User: The target is a bacterial helix-turn-helix family protein.

Target sequence: MPRIDERSWKKIFELGNNGKYDDEAYAEILATVLNLRVEKGLTQSDVARISGLSTSMISKIESQYTVPSVKNFLRYIFALDLDWELVHKR

Starting nanobody, numbered sequentially: QVQLVEYGGGSVQAGGYLRLSCVASGSISSIAAMGWYRQAPGKERELVASIISGILILYADSVKGRFTISRDNAKNTVYLQMNSLKPEDTAVYYCAATRKGSTGVDYWGQGTQVTVSS

The predicted pose of the binder on its target:
């Protein structure tokens, strides 16, 4: 069962790999979170309602048209009933 | 191309603990995320925890503060420490891995049963 359109996801990865940010890591994180939204059956409008972000903002984040602030990205994550932690590198 | 093997499942009393491990082998340099899903009888498979790009960890809210995911890069092994277990945690736990550039989980382990009795 497909969760997201593969062509749209490849566009996300291509934009992320064009080098303005640590694009590979961010793209992998975003792809994972986006897939979890789809797996939970939540629409962009659902996440907007829960997170307090606009539907337009959710759409722009997911297409990588914009790179959100850490605060706004966390709102997106929390709307999916997820918590987060940073990896401690050794 | 990538094989995932889970260890550590079993039966415990409520309030107990278990530690799961998942060993990855094969073309592991292509893996961007590793983690754990679970599936209880009559329910859909759900994310428990994931480590993404060696930077970010995500947990299902239901396991917050009780479960800890970690990774040993030298052994290509991911662990799930499960504390304060509840009967609701009873499920088959699957190791999962996602390739770089992929749209979802590309590799699944065969699963290990965790049973928590009251």
């Amino acid at each position: 069962m497909p969760r997201i359109d593969e062509r749209s996801w490849k566009k996300i990865f291509e934009l992320g790999n064009n080098g303005k940010y640590d694009d590979e890591a961010y793209a992998e994180i975003l792809a994972t979170v986006l897939n979890l939204r789809v797996e939970k059956g939540l629409t962009q409008s659902d996440v907007a309602r829960i997170s307090g972000l606009s539907t337009s903002m959710i759409s722009k984040i997911e297409s990588q048209y914009t790179v959100p602030s850490v605060k706004n990205f966390l709102r997106y994550i929390f709307a999916l009933d997820l918590d987060w932690e940073l990896v401690h590198k050794r | 191309q990538v094989q995932l093997v889970e260890y550590g499942g079993g039966s415990v009393q409520a309030g107990g603990y278990l530690r799961l491990s998942c060993v990855a082998s094969g073309s592991i340099s292509s893996i961007a995320a590793m983690g754990w899903y679970r599936q209880a009888p009559g329910k859909e498979r759900e994310l428990v925890a994931s480590i993404i790009s060696g930077i970010l960890i995500l947990y299902a809210d239901s396991v917050k503060g009780r479960f800890t995911i970690s990774r040993d890069n030298a052994k290509n092994t991911v662990y799930l420490q499960m504390n304060s277990l509840k009967p609701e945690d009873t499920a088959v736990y699957y190791c999962a891995a996602t390739r770089k550039g992929s749209t979802g989980v590309d590799y699944w382990g065969q699963g290990t049963q965790v049973t928590v009795s009251s």

Expert: Nothing here is measured; every structure and binding effect is a model's prediction.

User: The first candidate changes the binder's L to N at position 58, Y to N at 59 and G to E at 104. L58 rests against target I77, Y59 pairs backbones with target D83, and G104 grazes target N35. Is this affinity-enhancing, affinity-reducing or neutral?

Expert: Affinity-reducing, by prediction, so the start remains the working design. No reliable pose emerges. Losing leucine's hydrophobic contact may contribute, but the replacements can't be separated.

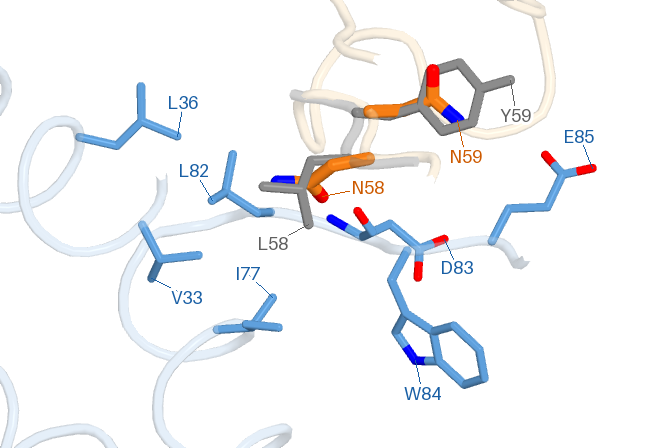
Replacements at 58 and 59 overlaid on the earlier pose near target I77 and D83, with old side chains gray, new ones orange and target residues blue. Only one of the repeated predictions is pictured each time, with dashes for its possible hydrogen bonds; the text counts only contacts that most of the models share.

User: Does A to Y at position 32, in CDR1, damage binding? The alanine touches target E28.

Expert: It doesn't; predicted binding improves greatly, and this becomes the working design. Y32 still meets E28, while binder Y37 and S53 gain hydrogen bonds to target E39 and E28, though some other contacts go. The larger ring probably seats the binder better.

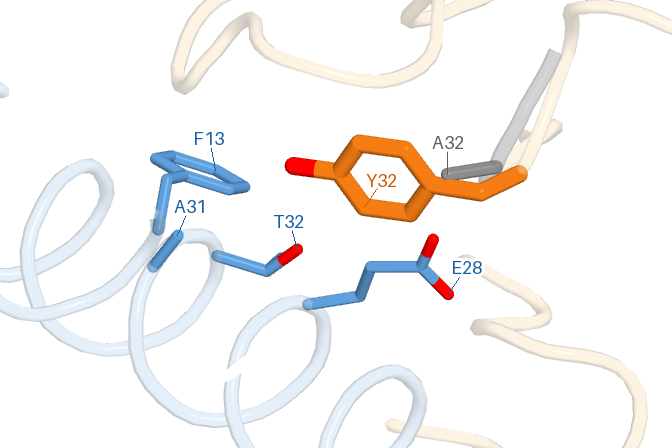
A to Y at 32, beside target F13 and E28.

User: With Y to R at position 32, replacing that ring against target E28, would the binder lose grip?

Expert: Yes, its predicted grip loosens sharply, with no dependable pose. Tyrosine stays. Opposite charge alone seems a poor substitute for the ring.

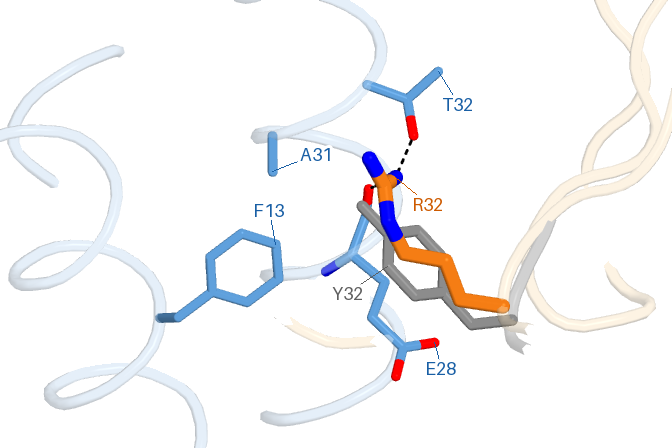
Y to R at 32, beside target F13 and E28.

User: Classify I to V at position 55, Y to K at 59 and S to G at 102. I55 and Y59 pair backbones with target V87 and D83, Y59 also touches target E85, and S102 brushes target F13.

Expert: Affinity-enhancing in the model, and all three enter the working design. The backbone bonds persist, G102 skims target W9, and K59 adds a salt bridge to E85. That charge pairing plausibly helps, though it isn't tested alone.

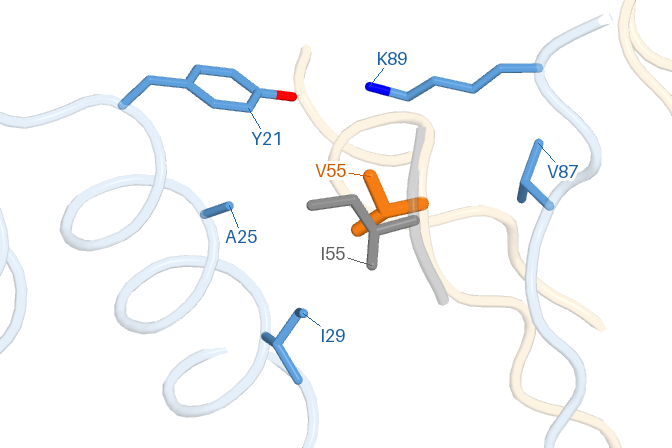
I to V at 55, near target I29 and V87.

User: Do Y to W at position 32, I to V at 57 and G to A at 102 hurt binding? Y32 now contacts target F13 and E28, I57 lies along target E85 and V87, and G102 skims target W9.

Expert: They do; predicted binding suffers badly. W32 trades F13 for target E24 and A25, V57 loses V87, and binder K100 loses a salt bridge to E28. Both a displaced ring and a shorter side chain could contribute.

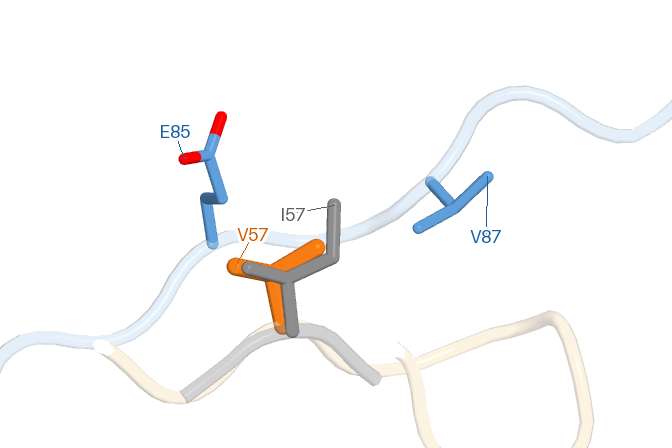
I to V at 57, beside target E85 and V87.

User: Would L to I at position 56, in CDR2, cost grip? The leucine sits against target I29 and W84.

Expert: Yes, the modelled grip loosens. Isoleucine touches the same residues, so contacts don't explain it; branching nearer the backbone may fit less well.

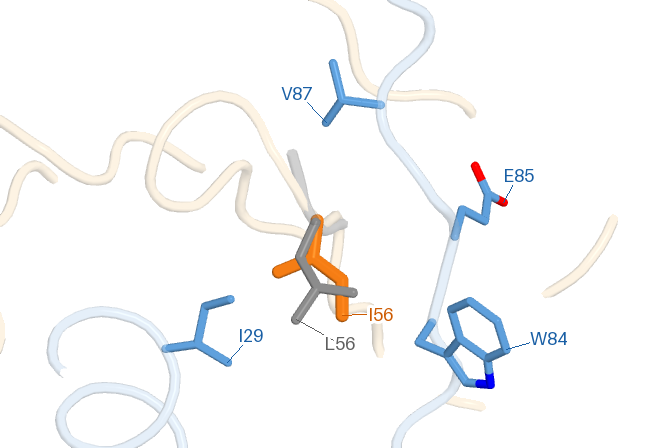
L to I at 56, beside target I29 and W84.

User: How do you classify I to V at position 51, S to N at 53 and I to M at 57? I51 grazes target V87, S53 hydrogen-bonds to target Y21 and E28, and I57 lines target E85 and V87.

Expert: Strongly affinity-reducing, as predicted, and the placement is uncertain. Serine's bonding site may be cramped for asparagine, but the other replacements could be responsible.

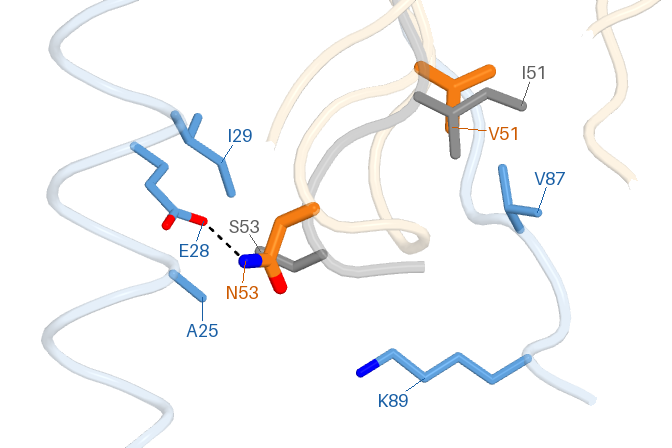
Replacements at 51 and 53, near target A25, E28 and V87.

User: Assess whether I to N at position 52, G to D at 102 and T to R at 103 damage binding. I52 covers target E28, I29 and T32, G102 skims target W9, and T103 meets target R3, E6 and W9.

Expert: They do; computed binding falls steeply, without a trustworthy pose. Putting polar or charged groups against partly hydrophobic surfaces is a possible cause.

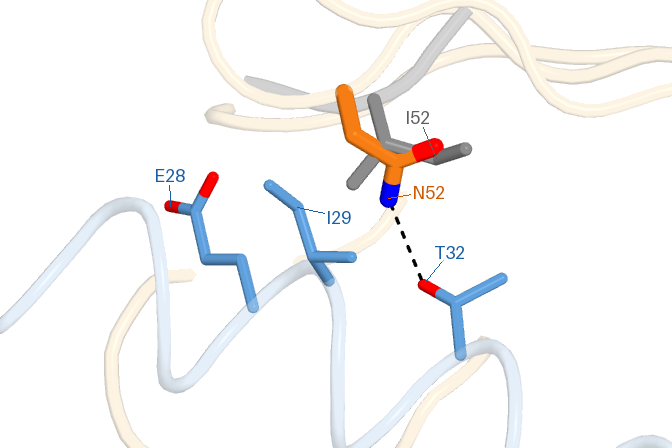
I to N at 52, beside target E28, I29 and T32.

User: Would G to Y at position 101, in CDR3, loosen the hold? The glycine only brushes target F13.

Expert: No, the predicted hold stays about the same, and glycine is kept. Y101 lies against target K10 and F13 and hydrogen-bonds to target N17. Lost loop flexibility may offset those added contacts.

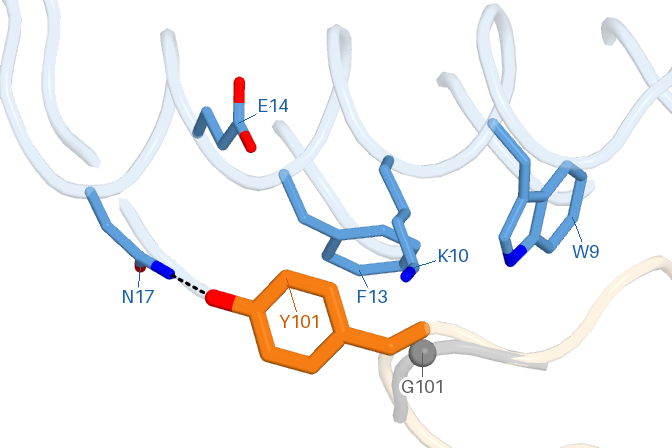
G to Y at 101, near target K10, F13 and N17.

User: Classify L to P at position 56, L to S at 58 and G to D at 102. L56 contacts target I29 and W84, L58 target I77 and W84, and G102 skims target W9.

Expert: The prediction is heavily affinity-reducing, with no settled pose. Removing both leucines probably strips the hydrophobic contact, and proline may distort the pairing strand.

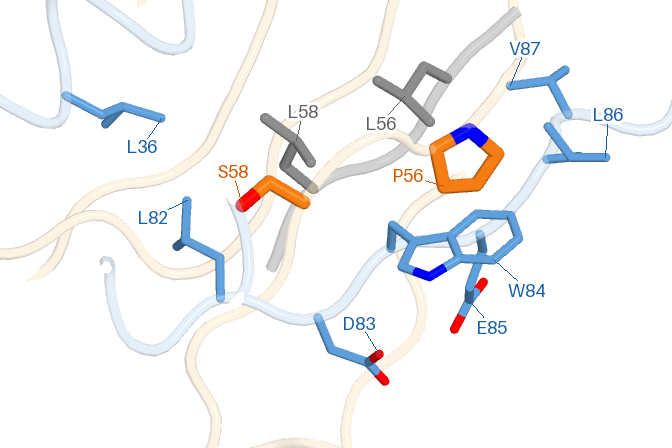
Replacements at 56 and 58 overlaid on the earlier pose, near target W84 and E85.

User: Is binding damaged by S to D at position 53, G to N at 54 and L to M at 56? S53 bonds to target Y21 and E28, G54 grazes target V87 and K89, and L56 meets target I29 and W84.

Expert: It is; predicted binding suffers greatly. N54 and M56 keep the same neighbours, but D53 puts negative charge beside E28, and binder Y37 loses target E39. Repulsion is a likely contributor, though not isolated.

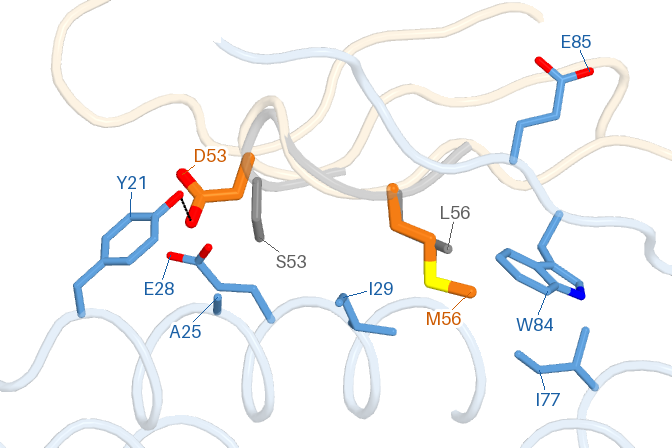
Replacements at 53 and 56, near target Y21, E28 and W84.

User: Would I to L at position 51 with L to Y at 58 lose grip? I51 grazes target V87, and L58 rests on target I77 and W84.

Expert: Yes, the expected grip is far looser, and the pose is unresolved. Tyrosine may be too bulky there, although position 51 also changes.

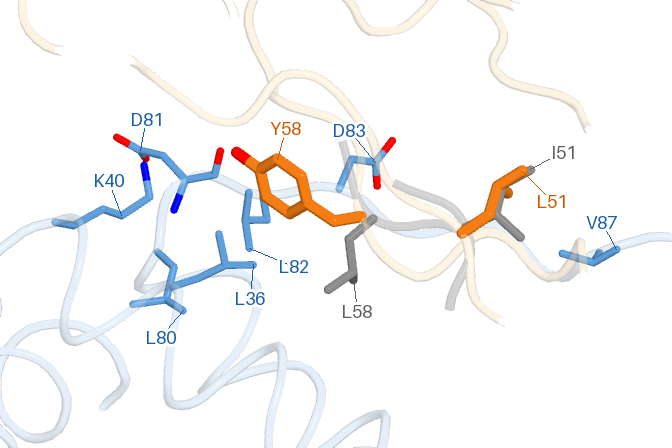
Replacements at 51 and 58 overlaid on the earlier pose, near target L36, L82 and V87.

User: Classify Y to A at position 32, where the ring touches target F13 and E28.

Expert: Affinity-reducing, the model says. Alanine keeps E28 but loses F13. Binder K100 loses its salt bridge to E28, while binder R99 gains one to target E6. This supports the ring's role in seating the binder.

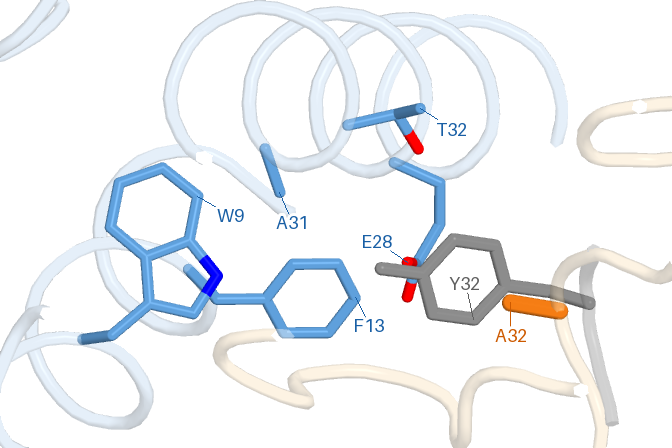
Y to A at 32, beside target F13 and E28.

User: Do I to F at position 52, L to V at 58 and G to A at 102 impair binding? I52 covers target E28, I29 and T32, L58 meets target I77 and W84, and G102 skims target W9.

Expert: They do; modelled binding drops sharply, leaving no credible pose. All the new residues are nonpolar, so shape may matter as much as hydrophobicity.

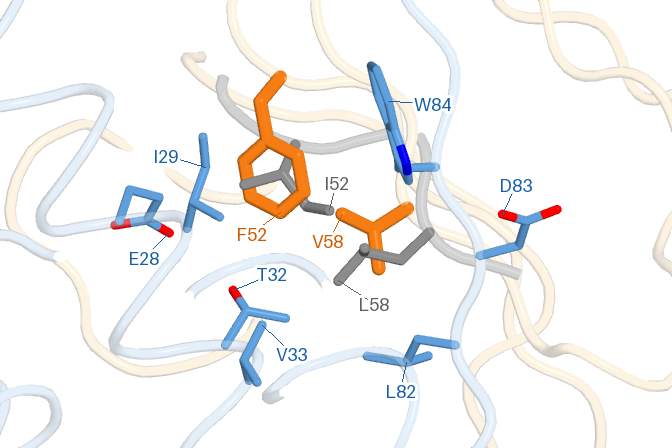
Replacements at 52 and 58, near target I29, T32 and W84.

User: With Y to L at position 32 and V to E at 105, would grip slip? Y32 touches target F13 and E28, and V105's backbone bonds to target R3.

Expert: Yes, the predicted grip weakens greatly, and no pose is convincing. Losing the ring fits the other results at 32, but the new charge could also matter.

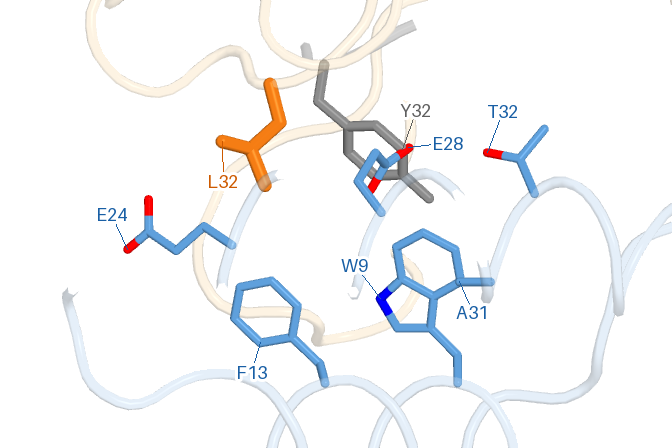
Y to L at 32, near target F13 and E28.

User: Classify M to I at position 34 with T to I at 103. M34 has no lasting target contact; T103 hydrogen-bonds to target R3 and touches target E6 and W9.

Expert: Affinity-enhancing, by prediction, and both join the working design. I103 gives up the hydrogen bond and nestles against target I4, W9, A31 and N35, while I34 stays off the interface. Filling that largely hydrophobic patch probably helps, though an indirect effect of I34 remains possible.

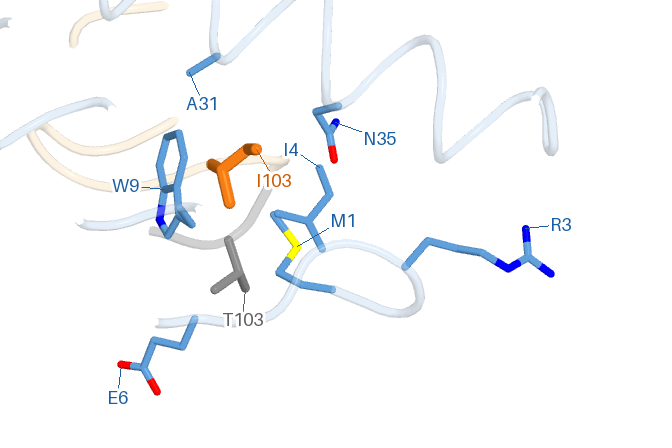
T to I at 103, near target I4, W9, A31 and N35.

User: Does G to A at position 54 harm binding? The glycine grazes target V87 and K89.

Expert: It doesn't; predicted binding is stable, and glycine stays. The methyl adds only a faint touch on target Y21, apparently too little to matter.

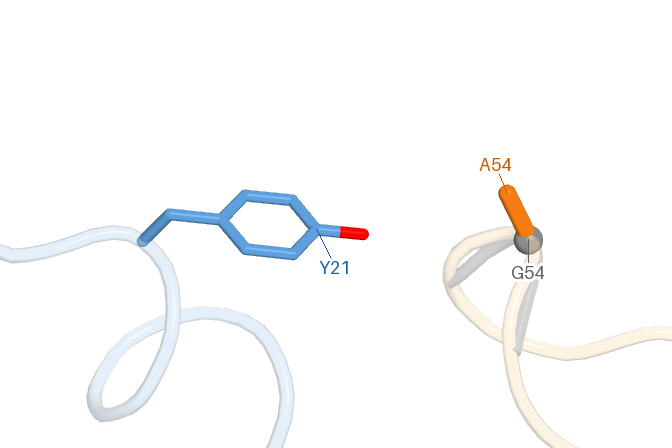
G to A at 54, beside target Y21.

User: Which design is best overall, and what does this target want?

Expert: The best carries binder Y32, I34, V55, K59, G102 and I103, and is predicted to bind far better than the start.

Final sequence: QVQLVEYGGGSVQAGGYLRLSCVASGSISSIYAIGWYRQAPGKERELVASIISGVLILKADSVKGRFTISRDNAKNTVYLQMNSLKPEDTAVYYCAATRKGGIGVDYWGQGTQVTVSS

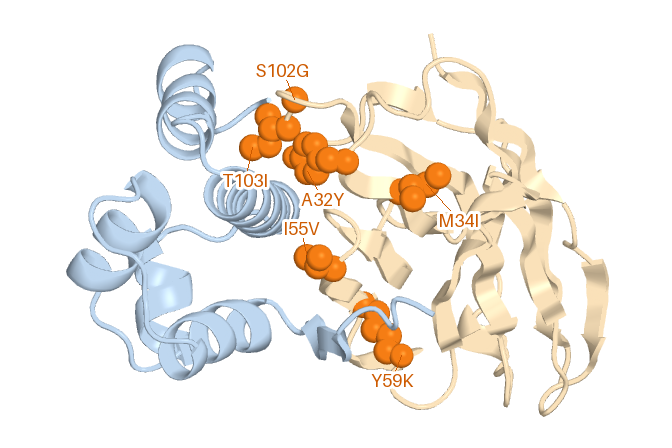
The final complex, target pale blue and binder pale orange, with changed side chains as orange spheres.

The predictions favor backbone pairing of binder positions 55, 57, 59 and 61 with target V87, E85, D83 and D81. Alongside, they favor aliphatic side chains: binder I52 on target I29 and T32, L56 and L58 around target W84, and I103 by target W9. Position 32 does best with tyrosine against target F13 and E28. Binder S53 and K100 complement E28, and K59 complements E85.

They argue against arginine or alanine at 32 and isoleucine at 56. Less certainly, since these come in combinations, they discourage negative charge near target E28 and changing the size or polarity of binder 52 and 58. Extra bulk at 54 or 101 brings no predicted gain.